# Shaping an antibody against a charged helical surface

One arginine stands out on the target, a tetratricopeptide repeat group 5 domain-containing protein from Alphaproteobacteria. Both chains of the starting antibody Fv meet it, the heavy chain through a salt bridge and the light chain through backbone hydrogen bonds. The surrounding helices offer more arginines, several acidic residues and a hydrophobic patch.

Target sequence: MRHDPALIVRGQLLGQIEALQAASTTLSRGALCEQLDDIRGFARRYGFDAVEGLASLLESVVAFNGHRQVALTYLSLMREAAEGDPASRESARVYLAAAALRGCR

Starting antibody: VH: EVQLVQSGAEVKKPGASVKVSCKASGYLSTNSFMHWVRQAPGQGLEWIGGIYLFDGSTIYRRKFQGRVTMTADTSTSTVYMELSSLRSEDTAVYYCARIRSDSFAYWGQGTLVTVSS VL: DVQVTQSPSSLSASVGDRVTITCRSSQSLRRLYDDNLLSWYLHKPGKAPQLLIYEASKRASGVPDRFSGSGSGTDFTLTISSLQPEDFATYYCMQSLREPYTFGQGTKVEIK

Predicted complex (target, then binder):
């Protein structure tokens, strides 16, 4: 009956990322940034460091140039990071480096 | 766009409790992290604590631990702060605030709480 | 707890002057990359505080471009490039890297 609290938190985070993936092509730049900030705050609170970093970086990228393909790339990385170890600081650096190598600015 | 409307001014005696409300004009998502900040006369801003609506978890500044309780009613988009065992130094304007980008982007209008004999 | 300290505690300036307020943190406020979790607020009596700058250098929506923030790590600066009469207020920095969130003691800016 009761769910594992960590599983509930991860499930909520994944749901938010997936909803944003589905809506990212139709959302305004401002709305995309608002939802990214929601994800970032949630990730920070529950210790999903890689997701927090990726959301913060994508929010900055959207503010400057707003490419839809870049958003989809970052959201894909965020979903992958949310499924992994939430507290790994080294994992966060790997994901941020991966975003830079894929030409996401 | 989010408007935060707080309950009216309160006058209380030492030892009493006060409960201040903060109603959001729109929907409060489960991602909402609502905070309370106060300013006593002649003093700076002081963070009291916050409540995260996803799981109802709270964090309080140590000096308020044991005297403050924050709650939320998501059906009315309202959060509450209750401060007990009031002292004259608790006289202050109490603000609710909503965090965005780790900063207080939205503030309620403030609620003056006066504690006097 | 992370302490933040502002300097000066007060200052007087004329309309048109460049005003600089500093904020020092007892710990680095730098997060995973170059985001520094330091914000600046303007507060006038009888009004709610107003966010001016977030993440050390980003201007909040609707804030005039005469306001700018700079710095990283432990040392931060708010600059008003050309002081206007409406800028008379008390200014606060706040760190939000670690709970409890802490404000500087405030800097009162008075216009001559």
């Amino acid at each position: 009956m009761r769910h594992d609290p960590a599983l509930i938190v991860r499930g909520q985070l994944l749901g938010q990322i997936e909803a944003l993936q589905a809506a990212s092509t139709t959302l305004s730049r401002g709305a995309l940034c608002e939802q990214l900030d929601d994800i970032r705050g949630f990730a920070r609170r529950y210790g999903f460091d890689a997701v927090e970093g990726l959301a913060s970086l994508l929010e900055s990228v959207v503010a400057f140039n707003g490419h839809r393909q870049v958003a989809l790339t970052y959201l894909s990385l965020m979903r992958e990071a949310a499924e992994g170890d939430p507290a790994s600081r080294e994992s966060a650096r790997v994901y941020l480096a991966a975003a830079a190598l894929r030409g996401c600015r | 766009e989010v408007q935060l409307v707080q309950s009216g001014a309160e006058v209380k005696k030492p030892g009493a409790s006060v409960k201040v409300s903060c109603k959001a004009s729109g929907y409060l998502s489960t991602n909402s992290f609502m905070h309370w900040v106060r300013q006593a006369p002649g003093q700076g801003l002081e963070w009291i604590g916050g409540i995260y609506l996803f799981d109802g978890s709270t964090i309080y500044r140590r000096k308020f631990q044991g005297r403050v309780t924050m709650t939320a009613d998501t059906s009315t988009s309202t959060v509450y702060m209750e401060l007990s065992s009031l002292r004259s130094e608790d006289t202050a304007v109490y603000y609710c605030a909503r965090i965005r980008s780790d900063s207080f982007a939205y503030w309620g209008q403030g609620t003056l709480v006066t504690v006097s004999s | 707890d992370v302490q933040v300290t502002q300097s000066p505690s007060s200052l007087s300036a004329s309309v048109g002057d460049r005003v600089t307020i500093t904020c020092r943190s007892s710990q680095s406020l730098r997060r995973l990359y170059d985001d520094n979790l330091l914000s600046w607020y303007l507060h006038k009596p009888g009004k709610a505080p107003q966010l001016l700058i977030y993440e050390a250098s980003k201007r909040a929506s609707g804030v005039p471009d005469r306001f700018s923030g700079s710095g990283s790590g432990t040392d931060f600066t708010l600059t008003i490039s050309s002081l206007q009469p409406e800028d008379f207020a008390t200014y606060y920095c706040m760190q939000s890297l670690r709970e409890p969130y802490t404000f500087g003691q405030g800097t009162k800016v008075e216009i001559k």

Antibody residues carry H: for the heavy chain or L: for the light chain, and target residues have no prefix. Numbering runs sequentially along each chain. All structures and binding changes here are computed predictions, not measurements. Each candidate is built from the best design so far and compared with it.

## The light-chain loops

The first candidate makes the replacement L:Y33F in CDR-L1, and predicted affinity holds about level. The tyrosine rests against G53 and L96, and phenylalanine keeps those neighbours while adding D49 and A92. The hydroxyl therefore seems dispensable, but removing it brings no clear advantage, so tyrosine stays.

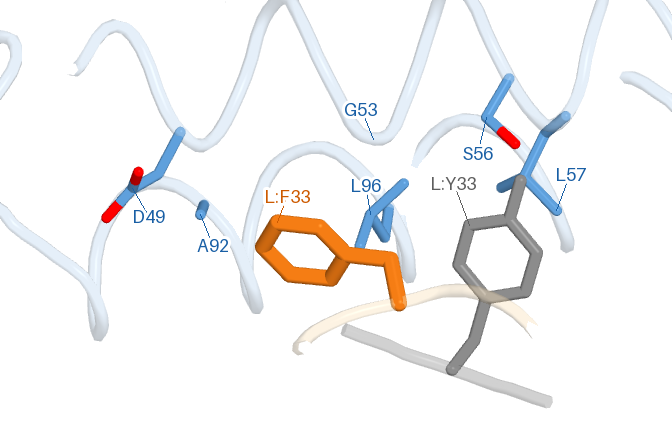
L:Y33F near D49, G53, A92 and L96, with the old side chain in gray, the new one in orange and target residues in blue. Throughout, dashed lines are the polar contacts of just the one model drawn; some don't hold up in repeat predictions, and the text doesn't count them.

With L:R98M in CDR-L3, the design ranks about the same. Arginine and methionine both only graze R44, which may be why removing the positive charge matters so little. The replacement is not kept.

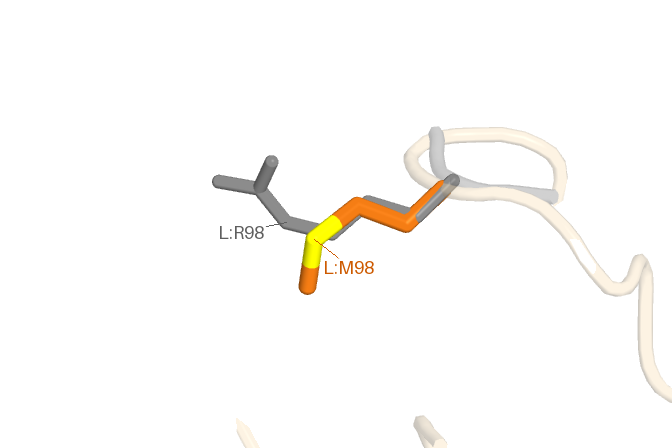
L:R98M, with no target residue near enough to be drawn.

## The heavy chain at R45 and Y46

Pairing H:F33E in CDR-H1 with H:Y52S in CDR-H2 raises predicted affinity. The phenylalanine hardly reaches R45, whereas glutamate lies against it and forms a salt bridge. At H:52, a ring resting on F42, R45 and Y46 gives way to a serine that still touches R45 and hydrogen bonds to Y46.

Nearby, H:S57 gains a backbone hydrogen bond to R45, H:D55 settles against Y46, and H:N31 trades contact with D38 for a hydrogen bond to Q12. Charge pairing and extra room for the loops could both help, although this candidate cannot separate them. Both replacements are carried forward.

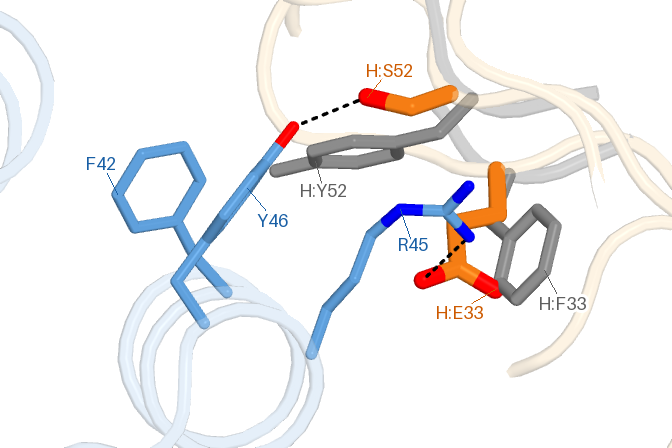
H:F33E and H:Y52S beside F42, R45 and Y46.

## The charged stretch from D37 to R44

H:D102F, in CDR-H3, leaves the ranking essentially unchanged. Aspartate forms salt bridges with R40 and R44 and lies against R44, but it also sits near the like charge of E52. Phenylalanine gives up the bridges and covers R40, G41 and R44. Broader packing and relief from repulsion plausibly offset the lost attraction. Aspartate is retained.

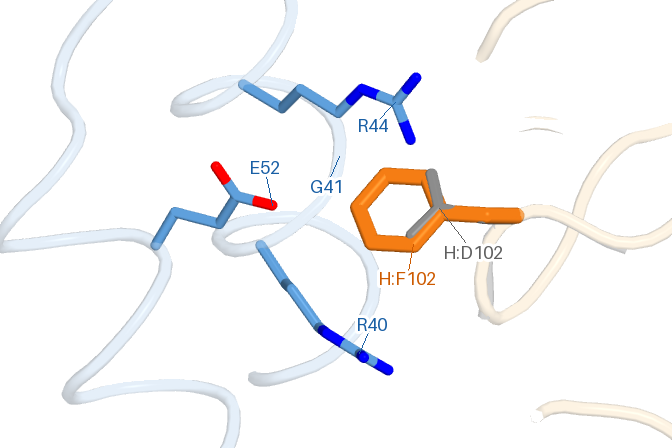
H:D102F among R40, G41, R44 and E52.

Next door in the same loop, H:S101H ranks higher. Serine hydrogen bonds to D37 through both backbone and side chain. Histidine preserves the backbone bond, leans on D37 and extends to a new hydrogen-bond partner, E59. Its longer, polar side chain appears to span a gap that serine cannot, and it joins the best design so far.

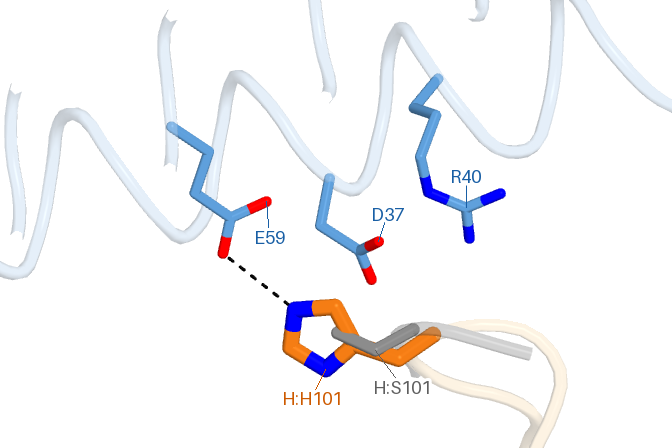
H:S101H with D37, R40 and E59.

When H:D55N in CDR-H2 is combined with L:R31Y in CDR-L1, predicted affinity falls sharply. Asparagine keeps the hydrogen bond to Y46 but loses the aspartate's packing there. On the light chain, tyrosine removes a positive charge near R40 and R44 and rests on R44, yet it reduces a salt bridge with E52 to a hydrogen bond.

H:E33 and H:S52 also stop packing against R45, and H:S52 loses its bond to Y46. New contacts from H:S29 to D38 and from H:R100 to E34 evidently do not compensate. Either replacement could be responsible, and both are dropped.

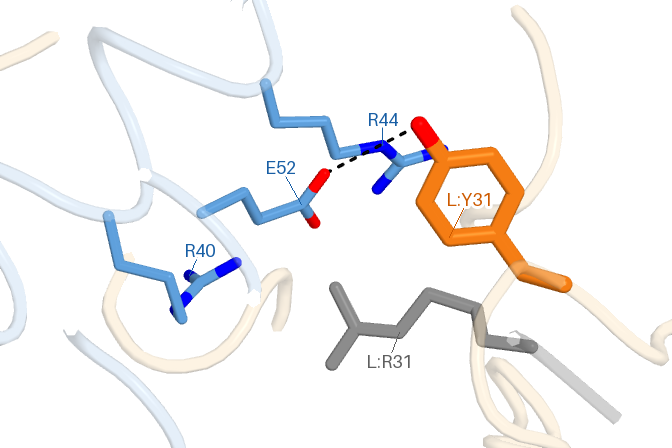
L:R31Y facing R40, R44 and E52.

Back in CDR-H3, H:D102G ranks far lower. Glycine forfeits the salt bridges to R40 and R44 along with nearly all contact with R44, and H:R100 loses its bond to the E34 backbone. L:E55 picks up R40 and H:H101 adds a bond to D37, without rescuing the design.

Since phenylalanine is tolerated here, lost charge alone is an unlikely explanation. The position probably needs a side chain against R44, and glycine may also loosen the loop. Aspartate stays.

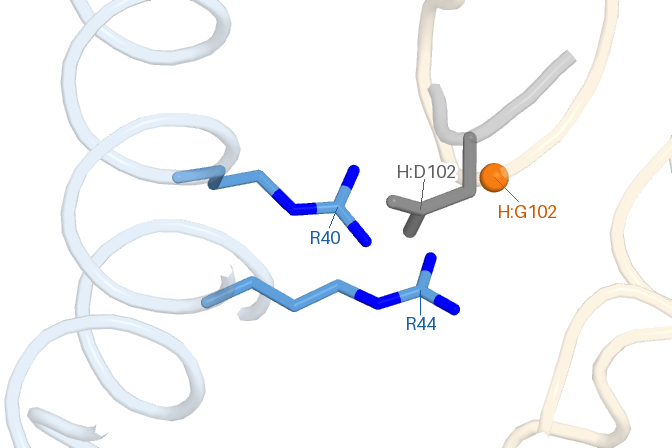
H:D102G opposite R40 and R44.

## The heavy-chain loops from Q12 to E59

The next candidate carries H:S52D in CDR-H2, and its predicted affinity falls. Aspartate keeps the hydrogen bond to Y46 and exchanges serine's packing on R45 for a salt bridge. However, H:S57 loses its hydrogen bonds to R45 and H:D55 no longer lies against Y46, while H:N31 gains a backbone bond to R45 and L:L32 meets R89.

With H:E33 and H:D55 already close, another carboxylate may disturb the network by more than its salt bridge is worth. Serine remains.

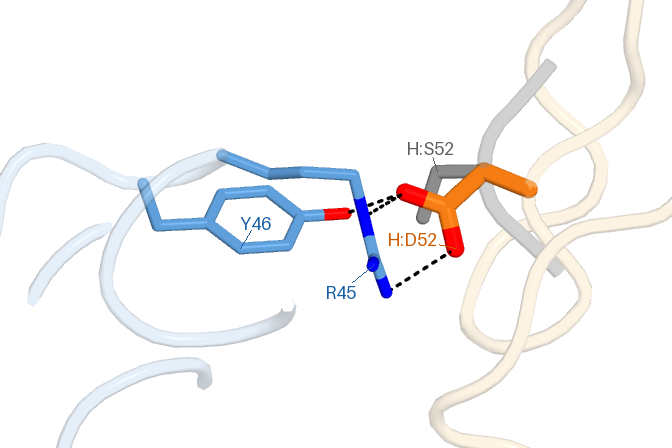
H:S52D next to R45 and Y46.

In CDR-H1, H:S29R makes little difference to predicted affinity. Serine scarcely contacts D38, while arginine forms a salt bridge with it and rests on Q35. Meanwhile H:N31 gives up Q12 and touches D38, so the gain and loss may cancel. The replacement is set aside.

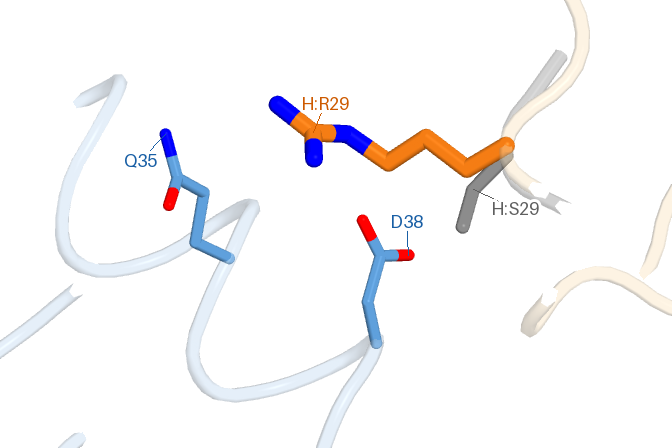
H:S29R alongside Q35 and D38.

Restoring the original CDR-H2 tyrosine with H:S52Y ranks lower. The ring touches R45 but lacks serine's hydrogen bond to Y46, and H:N31 loses its bond to Q12 and its packing against Q12 and Q16. This reversal isolates one half of the earlier pair: with H:E33 present, serine contributes in its own right. Taken with the aspartate result, it suggests that H:52 suits a small, neutral, polar residue, and serine is kept.

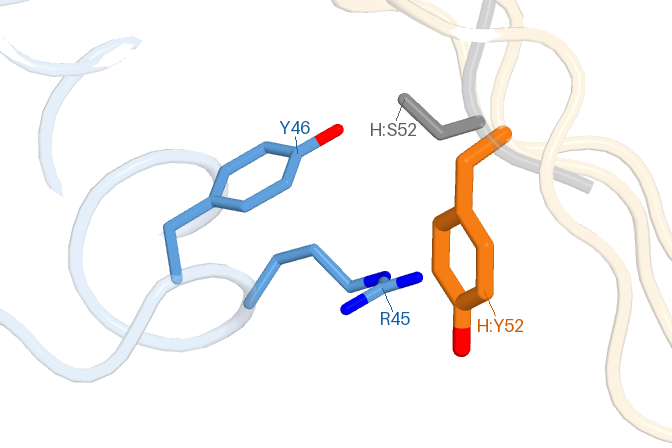
H:S52Y against R45 and Y46.

H:S29A in CDR-H1 and H:D55Y in CDR-H2 together bring a large fall in predicted affinity. Alanine, like serine, only brushes D38. Tyrosine reaches I8 but abandons the aspartate's hydrogen bond and packing with Y46.

H:N31 also loses Q12, and H:E33 packs less well against R45, although H:T30, H:H101 and L:E99 gain polar contacts with Q12, D37 and R45 respectively. The contacts make H:D55Y the likelier cause, but it is not tested alone. Neither replacement is adopted.

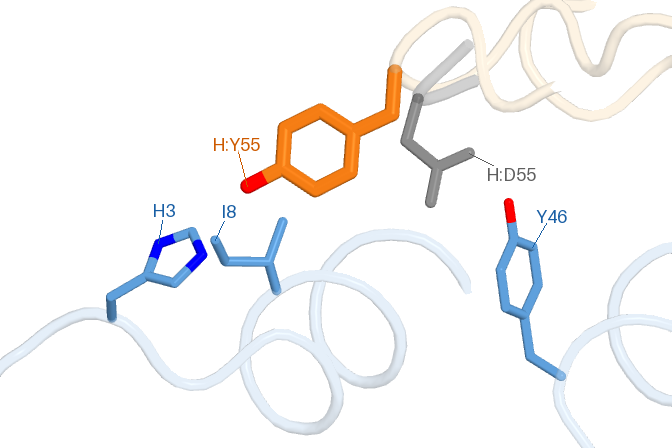
H:D55Y near the target's H3, I8 and Y46.

A candidate that restores two starting residues, through H:S52Y and H:H101S, ranks much lower. Tyrosine covers F42, R45 and Y46 without hydrogen bonding to Y46, and H:N31 again loosens its hold on Q12 and Q16. Serine in CDR-H3 bonds to D37 but does not reach E59. The drop is larger than for H:S52Y alone, consistent with a separate contribution from histidine. The best design so far keeps H:S52 and H:H101.

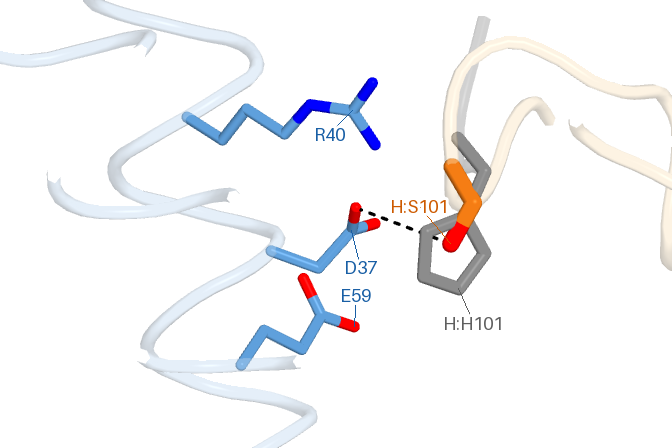
H:H101S beside D37, R40 and E59.

With H:H101S and H:D102E side by side in CDR-H3, predicted affinity falls steeply. Serine again gives up the E59 bond and the packing against D37. Glutamate, one methylene longer than aspartate, holds R44 but loses R40. New salt bridges from H:R100 to E34 and from L:D35 to R40 do not make up the difference.

Losing histidine is already expected to cost something, so glutamate's share is uncertain. The pair is discarded.

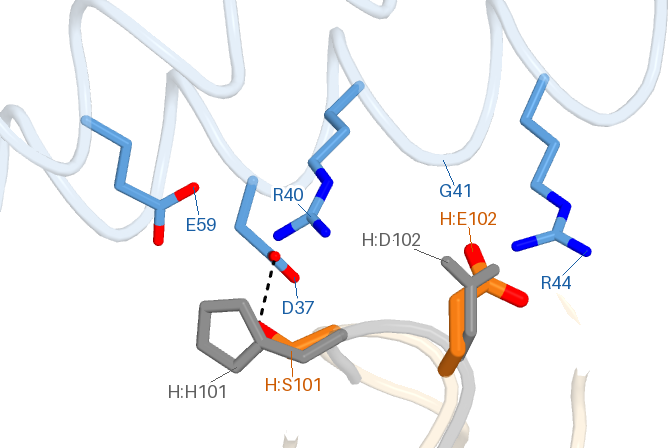
H:H101S and H:D102E with D37, R40, R44 and E59.

H:N31S in CDR-H1 ranks about level with the best design so far. Asparagine hydrogen bonds to Q12 and Q16 and nestles against both, as well as F42. The shorter serine keeps the Q16 bond and the F42 contact, while H:H101 gains a bond to D37.

The link to Q12 thus looks expendable, a reason not to blame earlier falls on its loss alone. Asparagine stays.

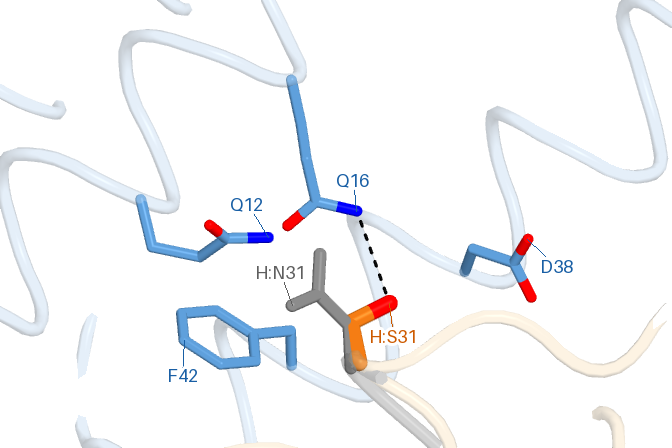
H:N31S among Q12, Q16, D38 and F42.

## The light-chain edge near S56

Predicted affinity rises with L:D35I in CDR-L1. Both side chains make only glancing contact with S56, so their direct contacts do not explain the result. Elsewhere in the loop, L:R31 gains a salt bridge to D49. Removing a nearby negative charge may free that arginine or shift the loop, though this is an inference. Isoleucine is carried forward.

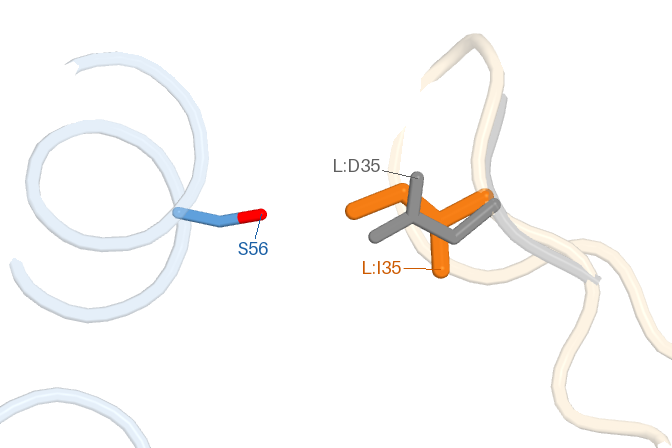
L:D35I close to S56.

## The hydrophobic patch around F42

Combining H:F54M and H:D55Y in CDR-H2 gives a design that ranks far lower. Phenylalanine fits against I8, V9, Q12, F42 and Y46, whereas methionine retains only Q12. The new tyrosine covers I8, V9 and Y46 but lacks the aspartate's hydrogen bond to Y46.

A ring at the neighbouring position seems a poor substitute for the original arrangement, although the two effects cannot be separated. Both replacements are rejected.

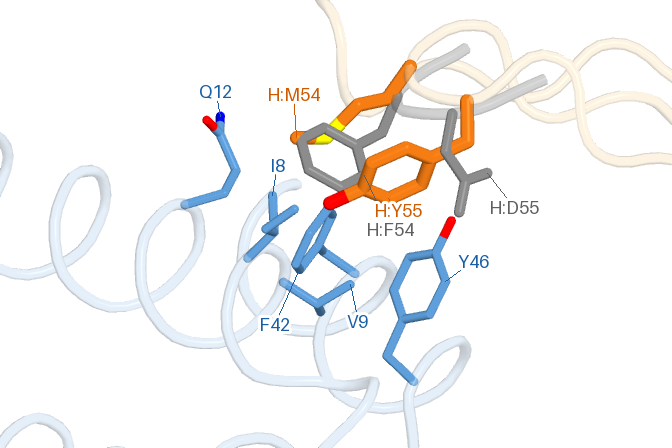
H:F54M and H:D55Y over I8, V9, Q12, F42 and Y46.

## The whole interface

The best design overall carries H:F33E, H:Y52S, H:S101H and L:D35I. It ranks far higher than the starting antibody, and its interface is predicted with moderate confidence.

Final antibody: VH: EVQLVQSGAEVKKPGASVKVSCKASGYLSTNSEMHWVRQAPGQGLEWIGGISLFDGSTIYRRKFQGRVTMTADTSTSTVYMELSSLRSEDTAVYYCARIRHDSFAYWGQGTLVTVSS VL: DVQVTQSPSSLSASVGDRVTITCRSSQSLRRLYDINLLSWYLHKPGKAPQLLIYEASKRASGVPDRFSGSGSGTDFTLTISSLQPEDFATYYCMQSLREPYTFGQGTKVEIK

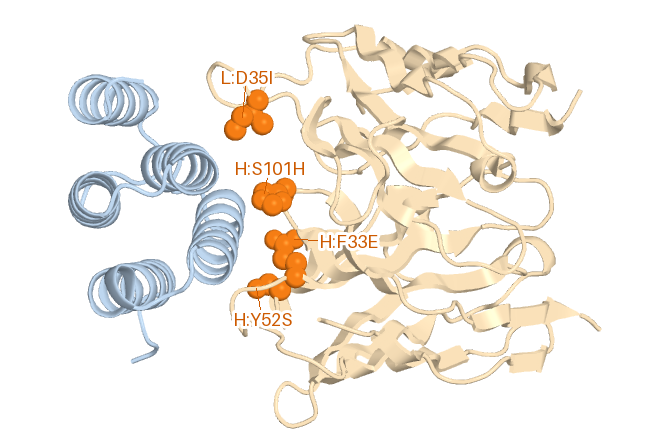
The final complex, with the target in pale blue, the antibody in pale orange and side chains that differ from the start as orange spheres.

Around R45 and Y46, the predictions favor glutamate at H:33 paired with a small, neutral hydrogen-bonding residue at H:52. Along the charged stretch, they favor histidine at H:101 to link D37 with E59, and a side chain at H:102 that lies against R44, whether aspartate or phenylalanine. At L:35, isoleucine is preferred to aspartate. H:R100 pairs with D37 and D38, and the backbones of L:S96 and L:L97 hold R44, though these positions are never varied.

On evidence from paired replacements only, the predictions also favor keeping the H:F54 ring on the hydrophobic patch, H:D55 bonded to Y46 and L:R31 beside D49 and E52. They argue against glycine at H:102, a bulky ring or negative charge at H:52, and a return to serine at H:101. On this surface, an added salt bridge is not expected to help if it displaces the contacts around it.